# Side-chain edits in a minibinder against dihydrofolate reductase

The target is dihydrofolate reductase from Micrococcales.

Target sequence: MSDAPQLTSIAAVAENGVIGAGGDMAWNIPADFAHFKVTTMAHPMIMGRTTFATMGTLPGRRSIVVTHDPEFAPAQPARDDTSVTVVHSVDEALEQVAGQDAFVVGGAQIYAATMDHVTRLLISEIPLAPEGDAHFPTIDPAVWVETQRAPRDGFTLVMYERRTS

Starting binder sequence: MSKREKLLKELREAFTLYVKELIRKVVEDGLPISEAEKIFREFYKDFVDTKNEIMSIEEIDEKEYRKLLRKIYMRY

All structures and binding effects described here are computed, not measured.

## Step 1: Y76->R

Y76->R, compared with the starting sequence, is predicted to preserve affinity for the target. In the binder's terminal loop, tyrosine has no lasting target contact, whereas arginine lies against target D24 and T54 and forms a salt bridge with D24. That pairing may only repay the cost of taking the charges away from water. The start remains the parent sequence, the best design so far, on which the next edit is made.

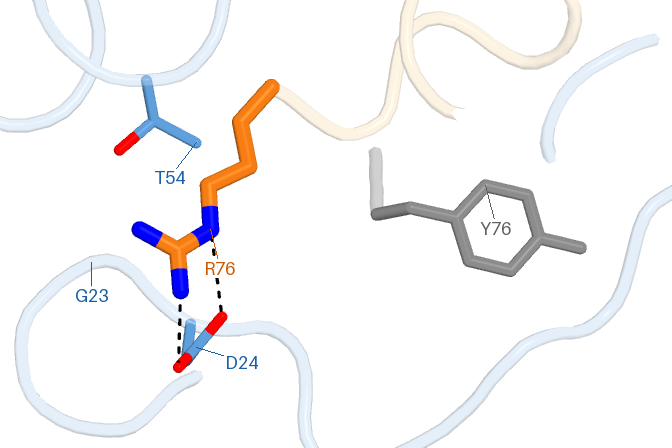
Y76->R near target G23, D24 and T54, with the old binder laid onto the new pose, the old side chain gray, the new one orange and target residues blue. These views use one predicted model apiece and draw its polar contacts as dashes; the text counts only contacts that most of the models share.

## Step 2: E21->N

With E21->N, the modelled association with the target deteriorates sharply. The glutamate, in helix 1, rests against target H35 and V38. The asparagine variant cannot be placed reliably on the target, so its contacts are unknown. Shorter reach or lost charge could be responsible. E21 stays.

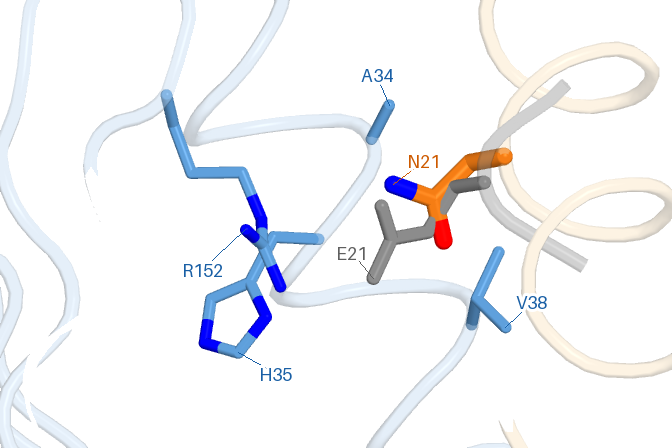
E21->N with target A34, H35, V38 and R152.

## Step 3: Y18->E

There is reason to expect that Y18->E makes binding stronger. Both side chains reach from helix 1 to target A34 and K37, but tyrosine's hydrogen bond to K37 becomes a salt bridge. Giving the lysine an opposite charge while retaining the packing probably explains the gain. E18 enters the parent sequence.

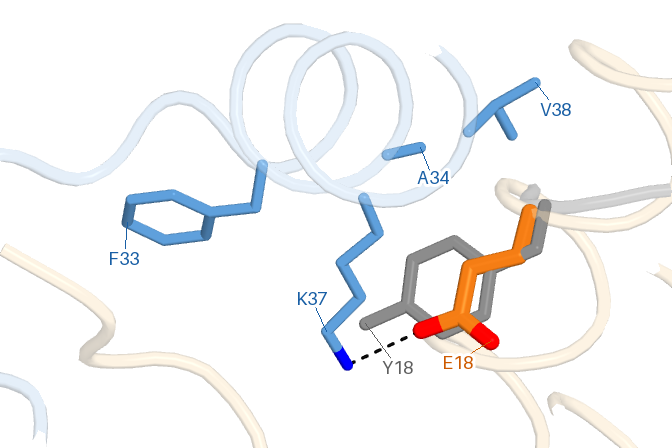
Y18->E beside target F33, A34, K37 and V38.

## Step 4: R75->I

R75->I is predicted to match the affinity of the parent sequence. Either residue at this loop position leans on target F33, which suggests that the contact uses the side chain's hydrocarbon portion and needs no positive charge. The edit is not carried forward.

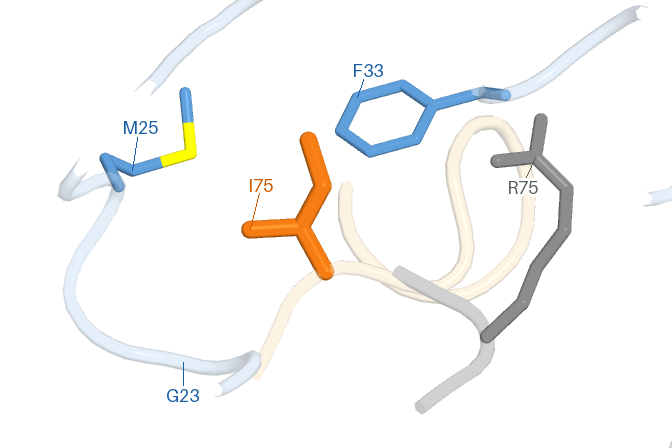
R75->I near target G23, M25 and F33, with the old binder overlaid on the new pose.

## Step 5: D49->N

With D49->N, the computed association seems to hold. Aspartate in helix 2 forms a salt bridge with target R79, while the similarly sized but neutral asparagine only grazes it. The bridge apparently adds little. The parent sequence keeps D49.

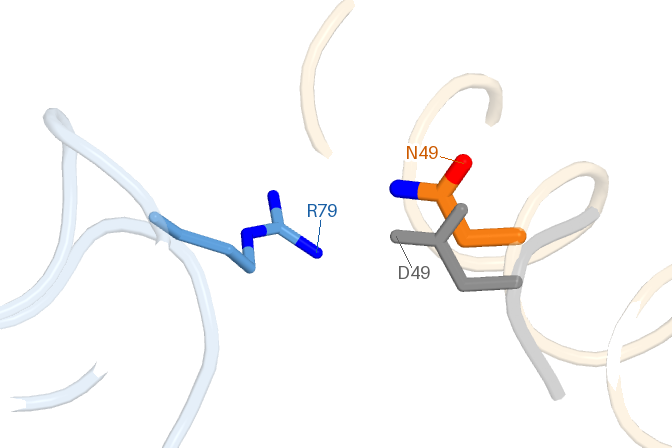
D49->N beside target R79.

## Step 6: F43->L

F43->L is expected to make binding much stronger. Phenylalanine in helix 2 sits against target K37, V38 and M41, and leucine retains K37 and V38 in this model. Elsewhere, binder K25 gains a hydrogen bond to target T39 and binder D46 a salt bridge with target K37, while the backbone of binder I72 loses its hydrogen bond to that lysine. The smaller side chain may let the binder settle more comfortably against the target helix. L43 is carried forward.

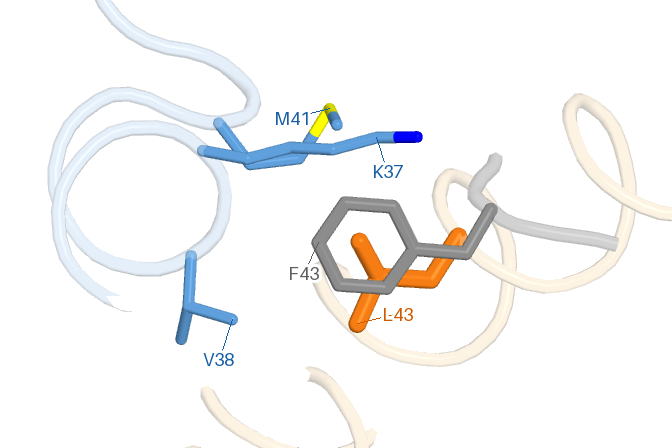
F43->L with target K37, V38 and M41.

## Step 7: D49->P

D49->P, compared with the parent sequence, is predicted to reduce affinity greatly. The salt bridge with target R79 disappears, and proline finds no stable partner. Since asparagine gives up the same bridge harmlessly in step 5, the likelier cause is the backbone: proline lacks an amide hydrogen and can distort helix 2. D49 stays.

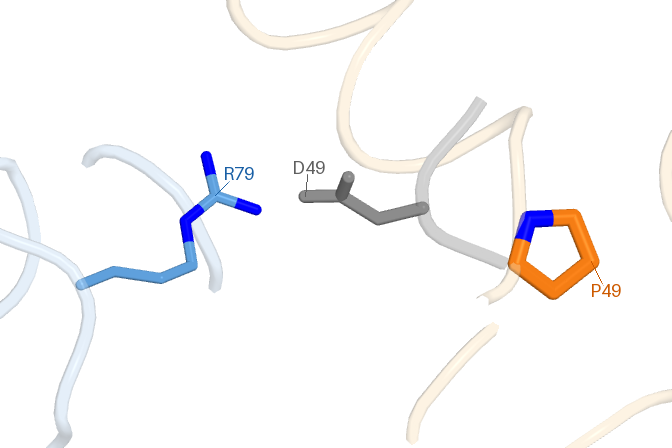
D49->P near target R79.

## Step 8: E42->L

With E42->L, the predicted association improves. The glutamate in helix 2 touches target M41 and D81, placing its negative charge close to that of D81. Leucine keeps those neighbors and also reaches target A42 and G60. Relief of repulsion and broader packing may both contribute. L42 joins the parent sequence.

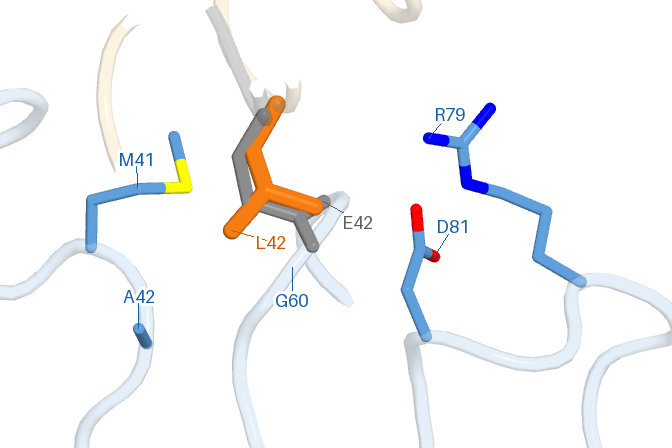
E42->L among target M41, A42, G60, R79 and D81.

## Step 9: L22->A

There is reason to expect that L22->A makes binding neither stronger nor weaker. Leucine in helix 1 meets target V38, which alanine scarcely reaches, and binder E18 also loses touch with that valine. These contacts seem dispensable, perhaps because other binder residues still cover it. L22 is retained.

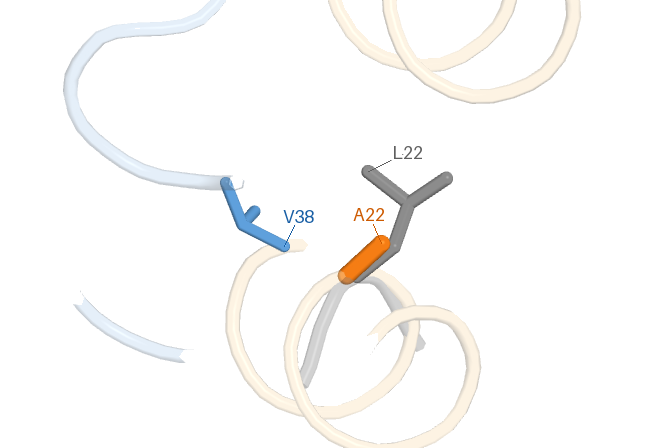
L22->A beside target V38.

## Step 10: A14->Q

A14->Q is predicted to leave affinity about where it is. Alanine in helix 1 makes no consistent target contact, while glutamine reaches target P30 and hydrogen-bonds to its backbone. Binder K45 also comes against target R79, and binder E18 leaves target V38. The cost of immobilizing a flexible side chain may cancel the new bond's value. A14 stays.

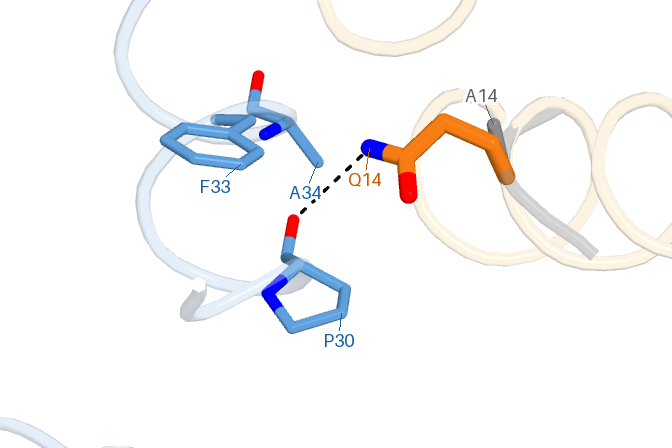
A14->Q with target P30, F33 and A34.

## Step 11: D46->A

With D46->A, the modelled association appears to hold. Alanine in helix 2 still touches target P59 but cannot keep aspartate's salt bridge with target K37, and binder L43 slips off target V38. The backbone of binder I72 regains its hydrogen bond to target K37, which may compensate. The parent sequence is unchanged.

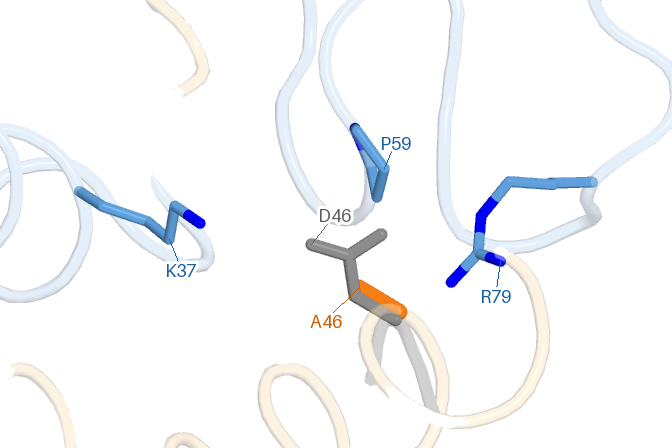
D46->A near target K37, P59 and R79.

## Step 12: L43->F

L43->F is expected to make binding weaker. In the current parent sequence, this helix 2 leucine contacts target K37, V38 and M41, whereas the restored phenylalanine meets only V38. Binder Y76 picks up target F33, and binder E18 loses target V38. As in step 6, the aromatic ring seems the poorer fit, and L43 stays.

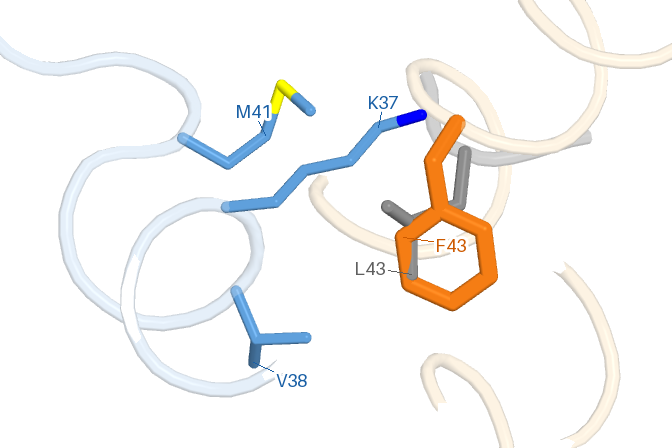
L43->F against target K37, V38 and M41.

## Step 13: D49->E

D49->E, compared with the parent sequence, is predicted to preserve affinity. The longer acid keeps the salt bridge from helix 2 to target R79. Binder E21 gains contact with target H35, and binder K45 forms salt bridges with target D80 and D81, yet these additions bring no evident benefit. D49 is kept.

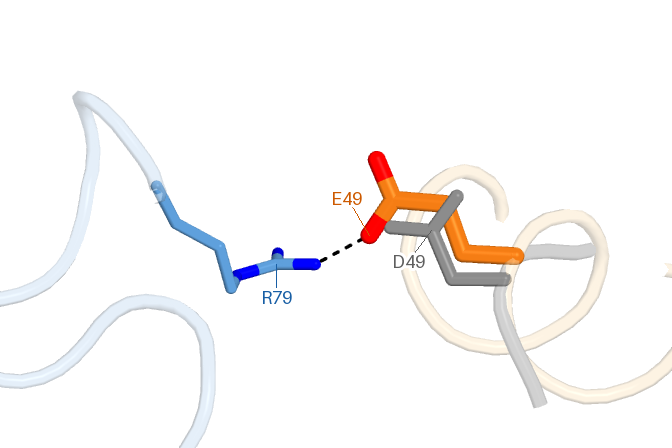
D49->E beside target R79.

## Step 14: E64->K + R75->G + Y76->W

With E64->K + R75->G + Y76->W, the computed association improves. Position 64, in helix 3, has no steady hold on the target before or after. In the terminal loop, glycine gives up arginine's contact with target F33 and just brushes target L58. Binder Y76 by now lies against target M25, F36 and M55, and tryptophan instead covers F36, T54, M55 and L58. Binder M74 shifts from target L58 to M25 and F33, while binder K45 meets target R79.

The larger ring may fill this mostly hydrophobic patch better, helped by glycine's flexibility, but no variant separates the edits' contributions. All three enter the parent sequence.

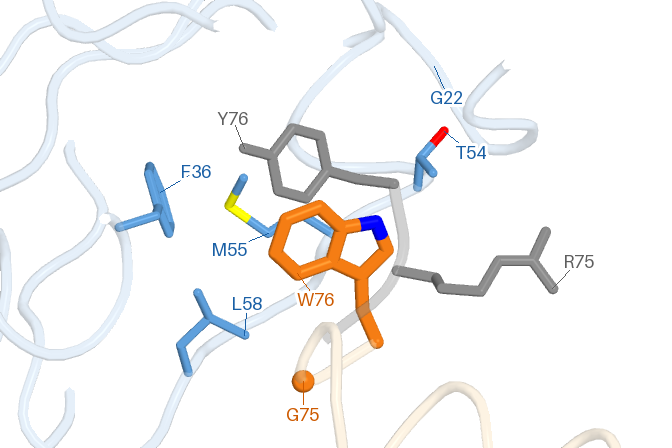
R75->G + Y76->W with target G22, F36, T54, M55 and L58, the old binder overlaid on the new pose.

## Step 15: E21->H + L22->I + K45->F

There is reason to expect that E21->H + L22->I + K45->F makes binding far weaker. In helix 1, both new residues keep contact with target V38, and histidine adds target H35. In helix 2, phenylalanine removes a positive charge beside target R79 but also most of lysine's contact with it. Binder K25 loses its packing and hydrogen bond with target T39, and binder L43 leaves target V38, although the binder's I72 backbone bonds to target K37 again.

Step 2 makes the loss of E21 a plausible cause, but the other edits could share the blame. None is kept.

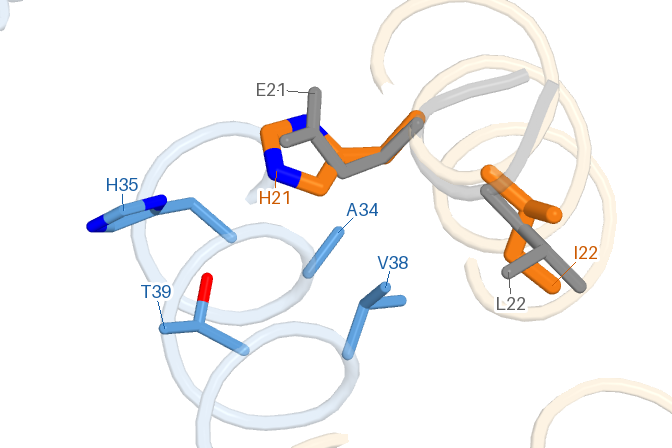
E21->H + L22->I near target A34, H35, V38 and T39.

## The resulting design

The best design comes from step 14 and is predicted to bind far better than the start. It carries Y18->E + E42->L + F43->L + E64->K + R75->G + Y76->W.

Final binder sequence: MSKREKLLKELREAFTLEVKELIRKVVEDGLPISEAEKIFRLLYKDFVDTKNEIMSIEEIDEKKYRKLLRKIYMGW

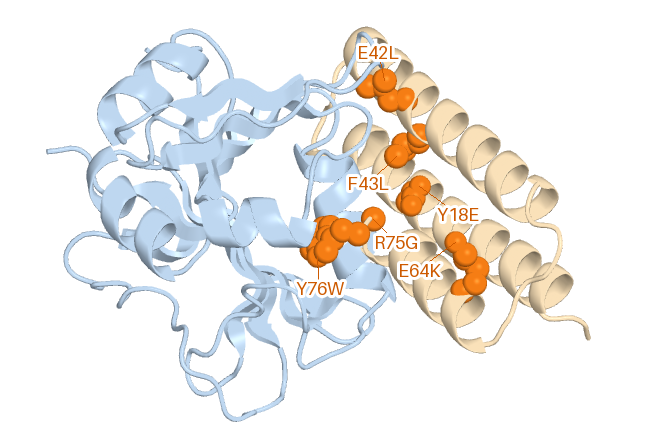
The final complex, with the target pale blue, the binder pale orange and side chains that differ from the start as orange spheres.

## What this target wants from a binder

The predictions favor an interface built around target K37, V38 and M41. On the binder, they favor glutamate at 18 to pair with the lysine, glutamate retained at 21, leucine over phenylalanine at 43, and leucine over an acid at 42, next to target D81. They also favor tryptophan at 76 against target F36, T54, M55 and L58, though it appears only together with binder K64 and G75.

Binder positions 14, 22, 46 and 75 tolerate the single edits tried, and 49 accepts asparagine or glutamate, so a salt bridge or hydrogen bond gained or lost need not change predicted affinity. The models argue against proline at 49 in helix 2, asparagine at 21, and the combination E21->H + L22->I + K45->F.